# Nanobody designs against an AbiEi family antitoxin domain

The target was a bacterial type IV toxin-antitoxin system AbiEi family antitoxin domain-containing protein.

Target sequence: MFTTSALSSLSGKSLSTTTQALNFLQREGVVFKVYRGIWAEVSKERLSAYSVIPFLLPGHRAYVSFISALHLYGIVEQIPQVITLASTAHTKIIQTKIGTFSVHRIAPSFFDGFIWYKETGSFLIAKPEKALVDSLYLSARKKKQFSYFPELYFPKSFSFKKAKEWVRKIPNSKISSCVQKRLDTILQKRGQATF

Starting nanobody, numbered sequentially along the chain: QVQLVETGGGLVQPGGSLRLSCTASGFFFSYFEMNWVRQAPGKGLEWLSGIDDEDGEKYYADSVKGRFTISRDNAKNTLYLQMNSLQPDDTAVYFCARARNGGRRRDFAYWGQGTQVTVSS

Structure prediction before any mutation:
Amino acid sequence: MFTTSALSSLSGKSLSTTTQALNFLQREGVVFKVYRGIWAEVSKERLSAYSVIPFLLPGHRAYVSFISALHLYGIVEQIPQVITLASTAHTKIIQTKIGTFSVHRIAPSFFDGFIWYKETGSFLIAKPEKALVDSLYLSARKKKQFSYFPELYFPKSFSFKKAKEWVRKIPNSKISSCVQKRLDTILQKRGQATF
Amino acid sequence: QVQLVETGGGLVQPGGSLRLSCTASGFFFSYFEMNWVRQAPGKGLEWLSGIDDEDGEKYYADSVKGRFTISRDNAKNTLYLQMNSLQPDDTAVYFCARARNGGRRRDFAYWGQGTQVTVSS
Repeated sequence: MFTTSALSSLSGKSLSTTTQALNFLQREGVVFKVYRGIWAEVSKERLSAYSVIPFLLPGHRAYVSFISALHLYGIVEQIPQVITLASTAHTKIIQTKIGTFSVHRIAPSFFDGFIWYKETGSFLIAKPEKALVDSLYLSARKKKQFSYFPELYFPKSFSFKKAKEWVRKIPNSKISSCVQKRLDTILQKRGQATF
Repeated sequence: QVQLVETGGGLVQPGGSLRLSCTASGFFFSYFEMNWVRQAPGKGLEWLSGIDDEDGEKYYADSVKGRFTISRDNAKNTLYLQMNSLQPDDTAVYFCARARNGGRRRDFAYWGQGTQVTVSS
């Protein structure tokens, strides 16, 4: 996967000349346009939608979080309809040929708690505890909080202590207090599971 | 969407070998224990082998210990089962499987379509 601008720089050709060449190669079935200025080679193997993430937000970083991260860790079983990203960029939806991305802006001071996912392309992903706290943070901001989260399945390594530490770092005290109450409710329900 | 796809099954003579592969997608592969399970004709499911997340301790049922070897390649999101010294009793459909978090041990929530292994002369 590559950008028009990167190929233009490497070849020494203008963006216009490079775009015309790429359009020709697309007509020949050699490459396809994934999104504005982003291209991939045509291959027999299915291209992961996650592979486009490093290219989507020029000048900004993003990490996979919210329901998409929770699903990747097996914390929720609900299949996400879109790939959910946290970023300092503007909140928006990005539709590409290989997937749809919901970008949610977070405070720069809260843009943290992620690692590299290196197994199937390189992108940033929230740690499990941060993905939960990011989800509760987003829910608290939108004031549509009367629905429960999907049923949550916590791995043995999941640390509610680390999750509480992330809640304290939320830059708005009202939102932080709301998220703390929700986290406490989740913890209480986990202790009340019936068998 | 969680997907598991098994390949590498086929017909083999007694004493022969096969290598099964399972390609995973839709989840953080290296984060999970992965397992092989089989179902012989007219029989229930039999757990064969498991490998822990990342650096992977390996576990085997007594029925396959010493003959089967589980391994994983996290860079390729792929699980393997090397099967040696195959016998007619190893004839089955072979599945790779992943458990749900916080579930009972070997209570698998996600399965592949399976691959047929037939051992006959």

All structures and outcomes here were computational predictions, and none was confirmed by experiment.

## The middle of CDR3

Bottom line on Gly103Arg: much poorer predicted binding than the starting design. The binder's Gly103 had made no consistent contact with the target, and with arginine there the nanobody could not be placed reliably. That left no new contacts to explain the drop, and the start remained the running best.

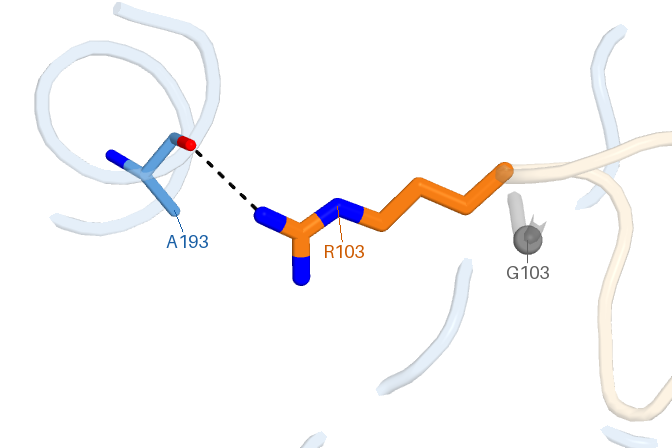
Gly103Arg is shown with target Ala193, with the old side chain in gray, the new one in orange and the target residue in blue. Dashes in these pictures mark polar contacts in a single prediction; the text counts only contacts that most of the models share.

Consequence of Asn101Gly: greatly weakened binding in the prediction. The binder's Asn101 had hydrogen bonded to the backbone of target Tyr73, Gly74 and Tyr153 and rested against Tyr153, Phe154 and Pro155. The glycine design had no dependable pose, suggesting that the amide side chain had anchored the loop. Asparagine stayed.

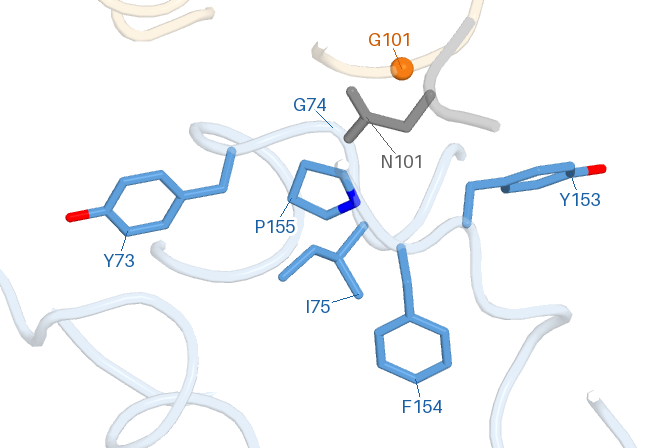
Asn101Gly is laid onto the earlier design's pose, with target Tyr73, Gly74, Ile75, Tyr153, Phe154 and Pro155.

## CDR1 beside target Leu72

The Phe28Val design's affinity for the target was estimated to be higher than that of the running best. Valine kept the main-chain hydrogen bond to target Leu72 and the packing on Tyr73 and Tyr117, gave up Glu119 and Ile125, and settled against Leu72. A compact, branched side chain may have seated the loop better.

Elsewhere, binder Gly26 gained a backbone hydrogen bond to target Glu119, and binder Arg98 a salt bridge to target Glu77. Binder Tyr31 lost target Pro155 and Ser157, and binder Arg100 lost target Tyr153. Val28 was carried forward.

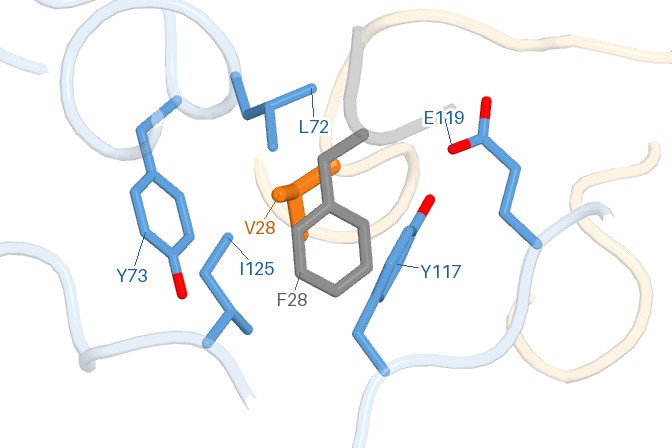
Phe28Val is shown with target Leu72, Tyr73, Tyr117, Glu119 and Ile125.

## CDR3 from its middle to its base

Gly102Ala + Gly103Arg probably improved binding, according to the prediction. The binder's Gly102 had only grazed target Phe154. In a shifted pose, Ala102 formed a main-chain hydrogen bond with target Gly74 and fitted against Gly74 and Pro155, while binder Arg103 lay along target Tyr153 and Phe154. Binder Asn101 traded its bonds to the backbone of target Tyr73 and Gly74 for a hydrogen bond and packing with Glu77. Binder Tyr31 regained target Pro155, and the Arg98 salt bridge disappeared.

Arginine alone had done badly, so the gain apparently depended on alanine, which was never tried by itself. Both swaps joined the running best.

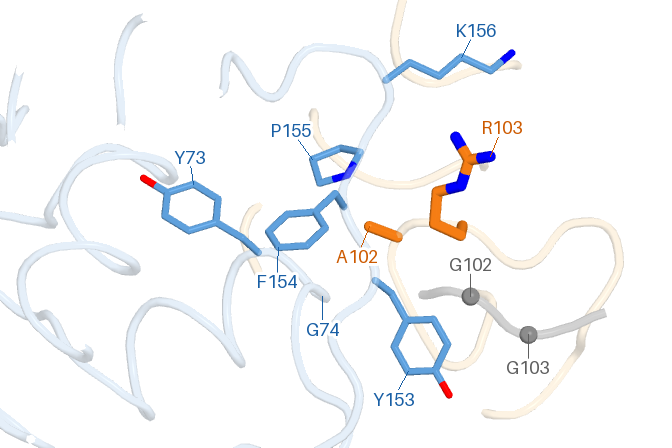
Gly102Ala + Gly103Arg is shown with the old binder laid onto the new pose, beside target Tyr73, Gly74, Tyr153, Phe154, Pro155 and Lys156.

For the Ala99Pro design, the computed binding affinity improved. Neither residue at this position near the base of CDR3 touched the target consistently, so contacts did not explain the gain. Proline restricts backbone rotation and may have held the loop in a useful shape. The running best now carried Val28, Pro99, Ala102 and Arg103.

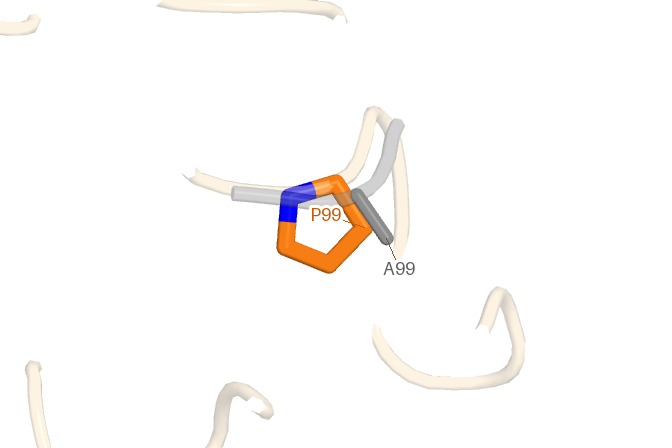
Ala99Pro is shown, with no target residue close enough to be drawn.

## The contacts with target Glu77 and Glu119

Bottom line on Gly26Ile + Asn101Thr: far poorer modelled binding. In CDR1, Ile26 exchanged glycine's backbone hydrogen bond to target Glu119 for one to Tyr117 and leaned on target Tyr50. In CDR3, Thr101 still touched target Glu77 and Tyr153 but lacked the hydrogen bond to Glu77. Binder Val28 also lost target Tyr117, and the binder's framework Asn77 lost its bond to the backbone of target Lys118. This design alone could not divide the blame, and neither swap was kept.

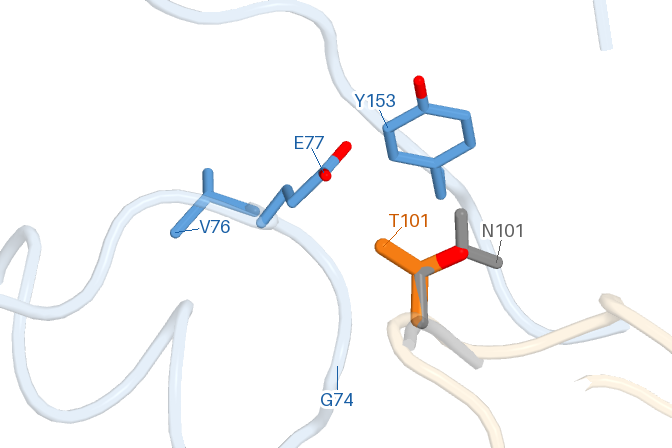
Asn101Thr is shown with target Gly74, Val76, Glu77 and Tyr153.

Predicted consequence of Asn101Ser: weakened binding. Serine retained the hydrogen bond to target Glu77 and the packing on Glu77 and Tyr153. However, binder Arg103 moved from target Tyr153 to Pro155, while binder Arg104 gained a salt bridge to target Glu77 and a hydrogen bond to Tyr153. These contacts gave no clear reason for the decline, though the longer asparagine may have spaced the loop better. Asn101 was retained.

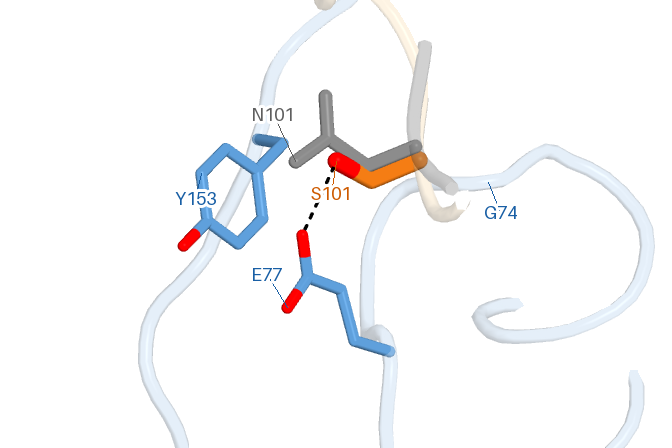
Asn101Ser is shown with target Gly74, Glu77 and Tyr153.

With Gly26Ile alone, affinity for the target was estimated to be lower than that of the running best. Isoleucine pressed against target Ser48 and Tyr50, and its backbone hydrogen bond again went to Tyr117 in place of Glu119. The link from binder Asn77 to target Lys118 broke again, so glycine may have allowed a loop shape worth more than the added packing. The drop was smaller than for the pair, suggesting that Asn101Thr had carried its own cost. Gly26 stayed.

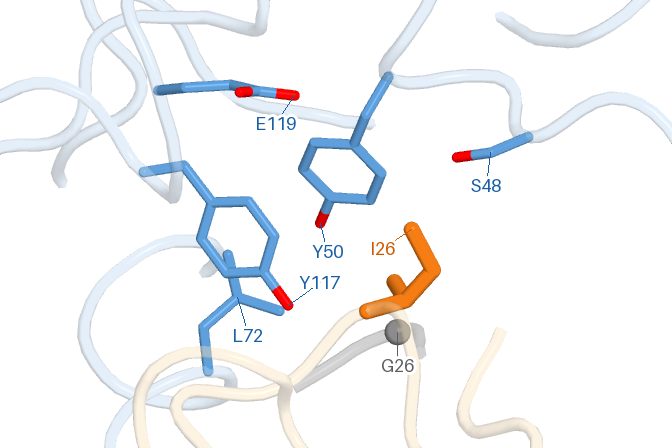
Gly26Ile is shown with target Ser48, Tyr50, Leu72, Tyr117 and Glu119.

## Along CDR1 and CDR2

Phe29Ile + Phe32Tyr probably impaired binding severely, as modelled. The backbone of binder Phe29 had hydrogen bonded to target Tyr117, whereas Ile29 made no lasting contact. Binder Tyr32 kept the ring packing on target Tyr73 and Gly74 and added hydrogen bonds to the backbone of His71 and Gly74.

Binder Val2 and Tyr110 reached target Ile79, but the bonds from binder Gly26 to target Glu119 and from binder Asn77 to target Lys118 were lost. Loosening along that target strand may have outweighed the additions. Neither swap was tested separately or carried forward.

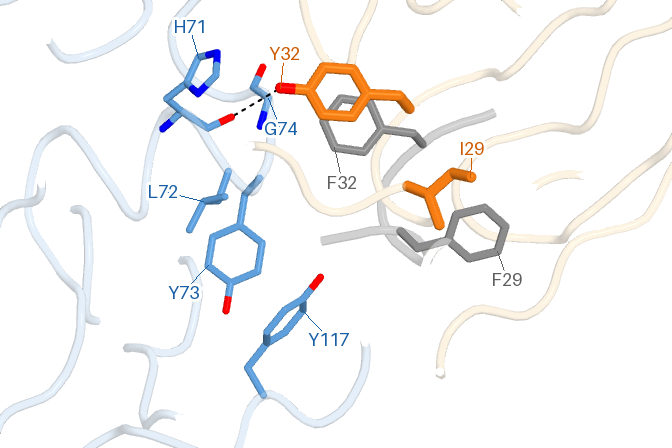
Phe29Ile + Phe32Tyr is shown with target His71, Leu72, Tyr73, Gly74 and Tyr117.

For the Glu57Lys design, the predicted binding affinity held roughly steady. This CDR2 position had no persistent target contact with either side chain, which probably explained why reversing its charge mattered so little. The running best kept Glu57.

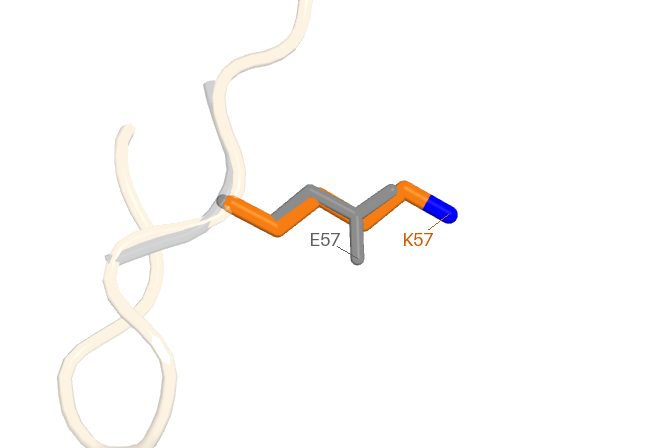
Glu57Lys is shown, with no target residue near enough to appear.

Bottom line on Phe27Trp: poorer expected binding. Both residues made the same backbone hydrogen bond to target Tyr117, so the contacts left the result unexplained. The larger indole may have fitted less comfortably within CDR1 itself. Phe27 stayed.

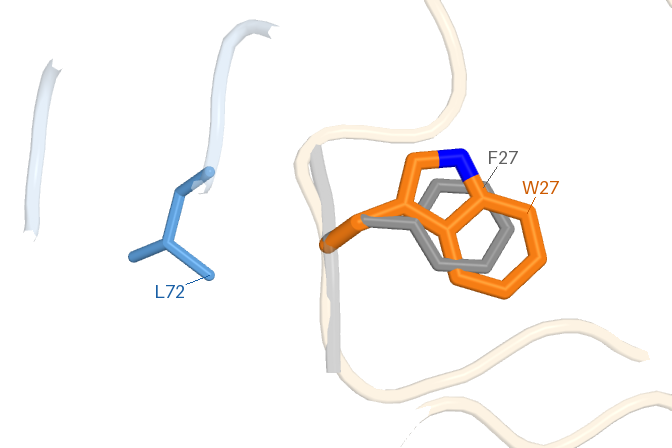
Phe27Trp is shown with target Leu72.

Consequence of Val28Phe: sharply weakened binding in the model. The restored phenylalanine kept all of valine's contacts with target Leu72, Tyr73 and Tyr117 and reached Ile125 as well, yet binder Asn77 lost its hydrogen bond to target Lys118. The ring may have nudged the neighbouring framework away from the target. This agreed with the earlier preference for valine, which was retained.

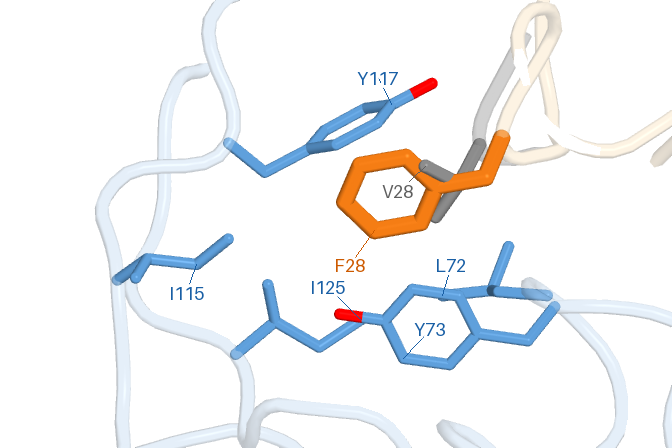
Val28Phe is shown with target Leu72, Tyr73, Ile115, Tyr117 and Ile125.

## CDR3 and the surface around target Gly74

The Ala102Asn design's affinity was estimated to be far lower than that of the running best. Asparagine preserved alanine's main-chain bond to target Gly74 and its packing on Gly74 and Pro155, and added hydrogen bonds to the backbone of target Tyr73, Gly74 and Tyr153. No lost contact accounted for the fall. Crowding, or the cost of stripping water from an amide, may have exceeded what the new bonds returned. Ala102 stayed.

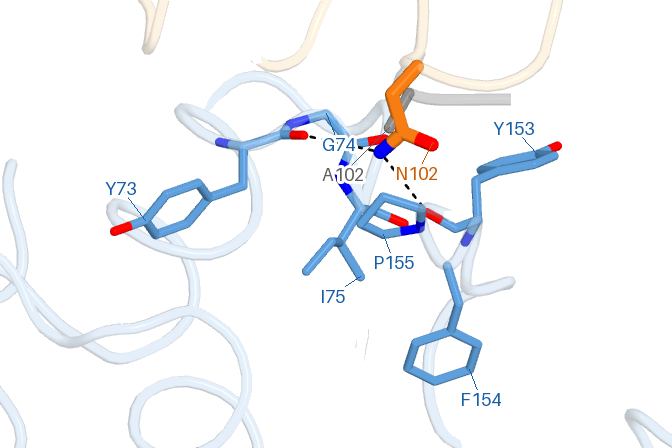
Ala102Asn is shown with target Tyr73, Gly74, Ile75, Tyr153, Phe154 and Pro155.

Ala102Tyr + Arg103Lys probably impaired binding, by the computed estimate. Tyrosine spread across target Gly74, Tyr153, Phe154 and Pro155 and bonded to the backbone of Tyr73, but the main-chain bond to Gly74 was gone. Lysine kept target Tyr153 and lost Phe154. Binder Asp53 gained a salt bridge to target Lys156, while binder Asn101 stopped packing against target Glu77. Either tyrosine's bulk or the loss of arginine's flat guanidinium group could have been responsible, and both swaps were dropped.

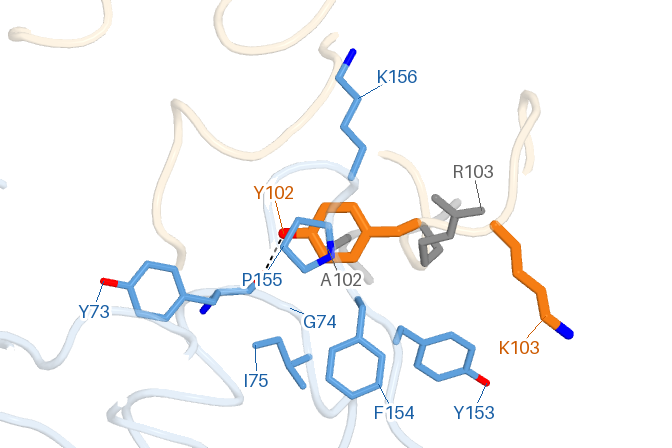
Ala102Tyr + Arg103Lys is shown with target Tyr73, Gly74, Ile75, Tyr153, Phe154, Pro155 and Lys156.

For the Pro99Gly design, the modelled binding affinity declined steeply. Glycine, like proline, made no regular target contact, but its neighbours changed. Binder Asn101 lost its hydrogen bond and packing with target Glu77, and binder Ala102 lost its main-chain bond to target Gly74. New salt bridges from binder Asp52 to target Lys156 and from binder Arg100 to target Glu77 did not compensate. Proline had now outperformed both alanine and glycine, consistent with a stiff base supporting the loop, and it was kept.

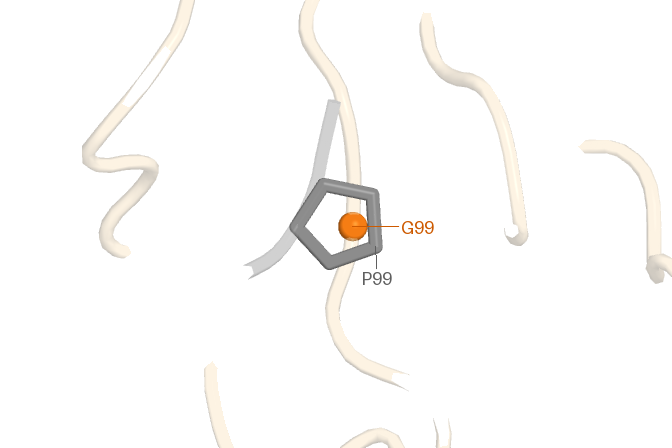
Pro99Gly is shown, with no target residue within drawing range.

## The whole interface

The best design overall was Phe28Val + Ala99Pro + Gly102Ala + Gly103Arg. It was predicted to bind far better than the start, with a confidently modelled interface.

Final sequence: QVQLVETGGGLVQPGGSLRLSCTASGFVFSYFEMNWVRQAPGKGLEWLSGIDDEDGEKYYADSVKGRFTISRDNAKNTLYLQMNSLQPDDTAVYFCARPRNARRRRDFAYWGQGTQVTVSS

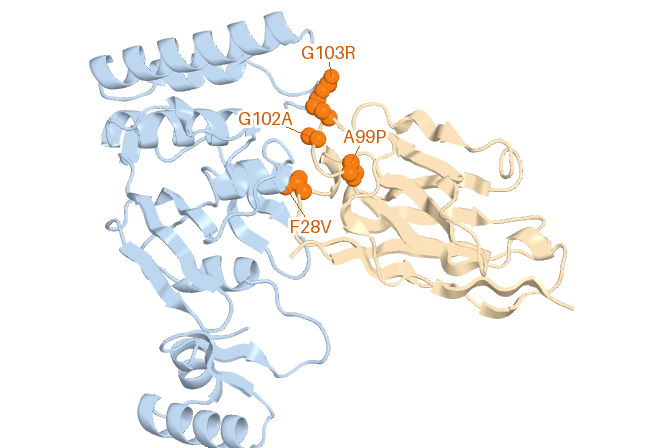
The whole final complex is shown with the target in pale blue, the binder in pale orange and the side chains that differ from the start as orange spheres.

In CDR1, the predictions favored a compact hydrophobic valine at position 28 against target Leu72, Tyr73 and Tyr117. Around it, binder Gly26, Phe27, Phe29 and framework Asn77 held the target strand from Tyr117 to Glu119 through hydrogen bonds involving backbone atoms. The aromatic rings of binder Tyr31 and Phe32 covered target Tyr73.

In CDR3, they favored rigid proline at 99, asparagine's amide at 101 facing target Glu77, and small alanine at 102 against target Gly74 and Pro155. Arginine at 103 suited target Tyr153 and Phe154 when accompanied by that alanine.

The predictions argued against added bulk at binder positions 26, 27, 28 and 102, glycine at 99, and shorter side chains at 101. Extra hydrogen bonds, salt bridges or packing often accompanied poorer designs, so the modelled preference was for close-fitting side chains that left both loops' backbone contacts intact.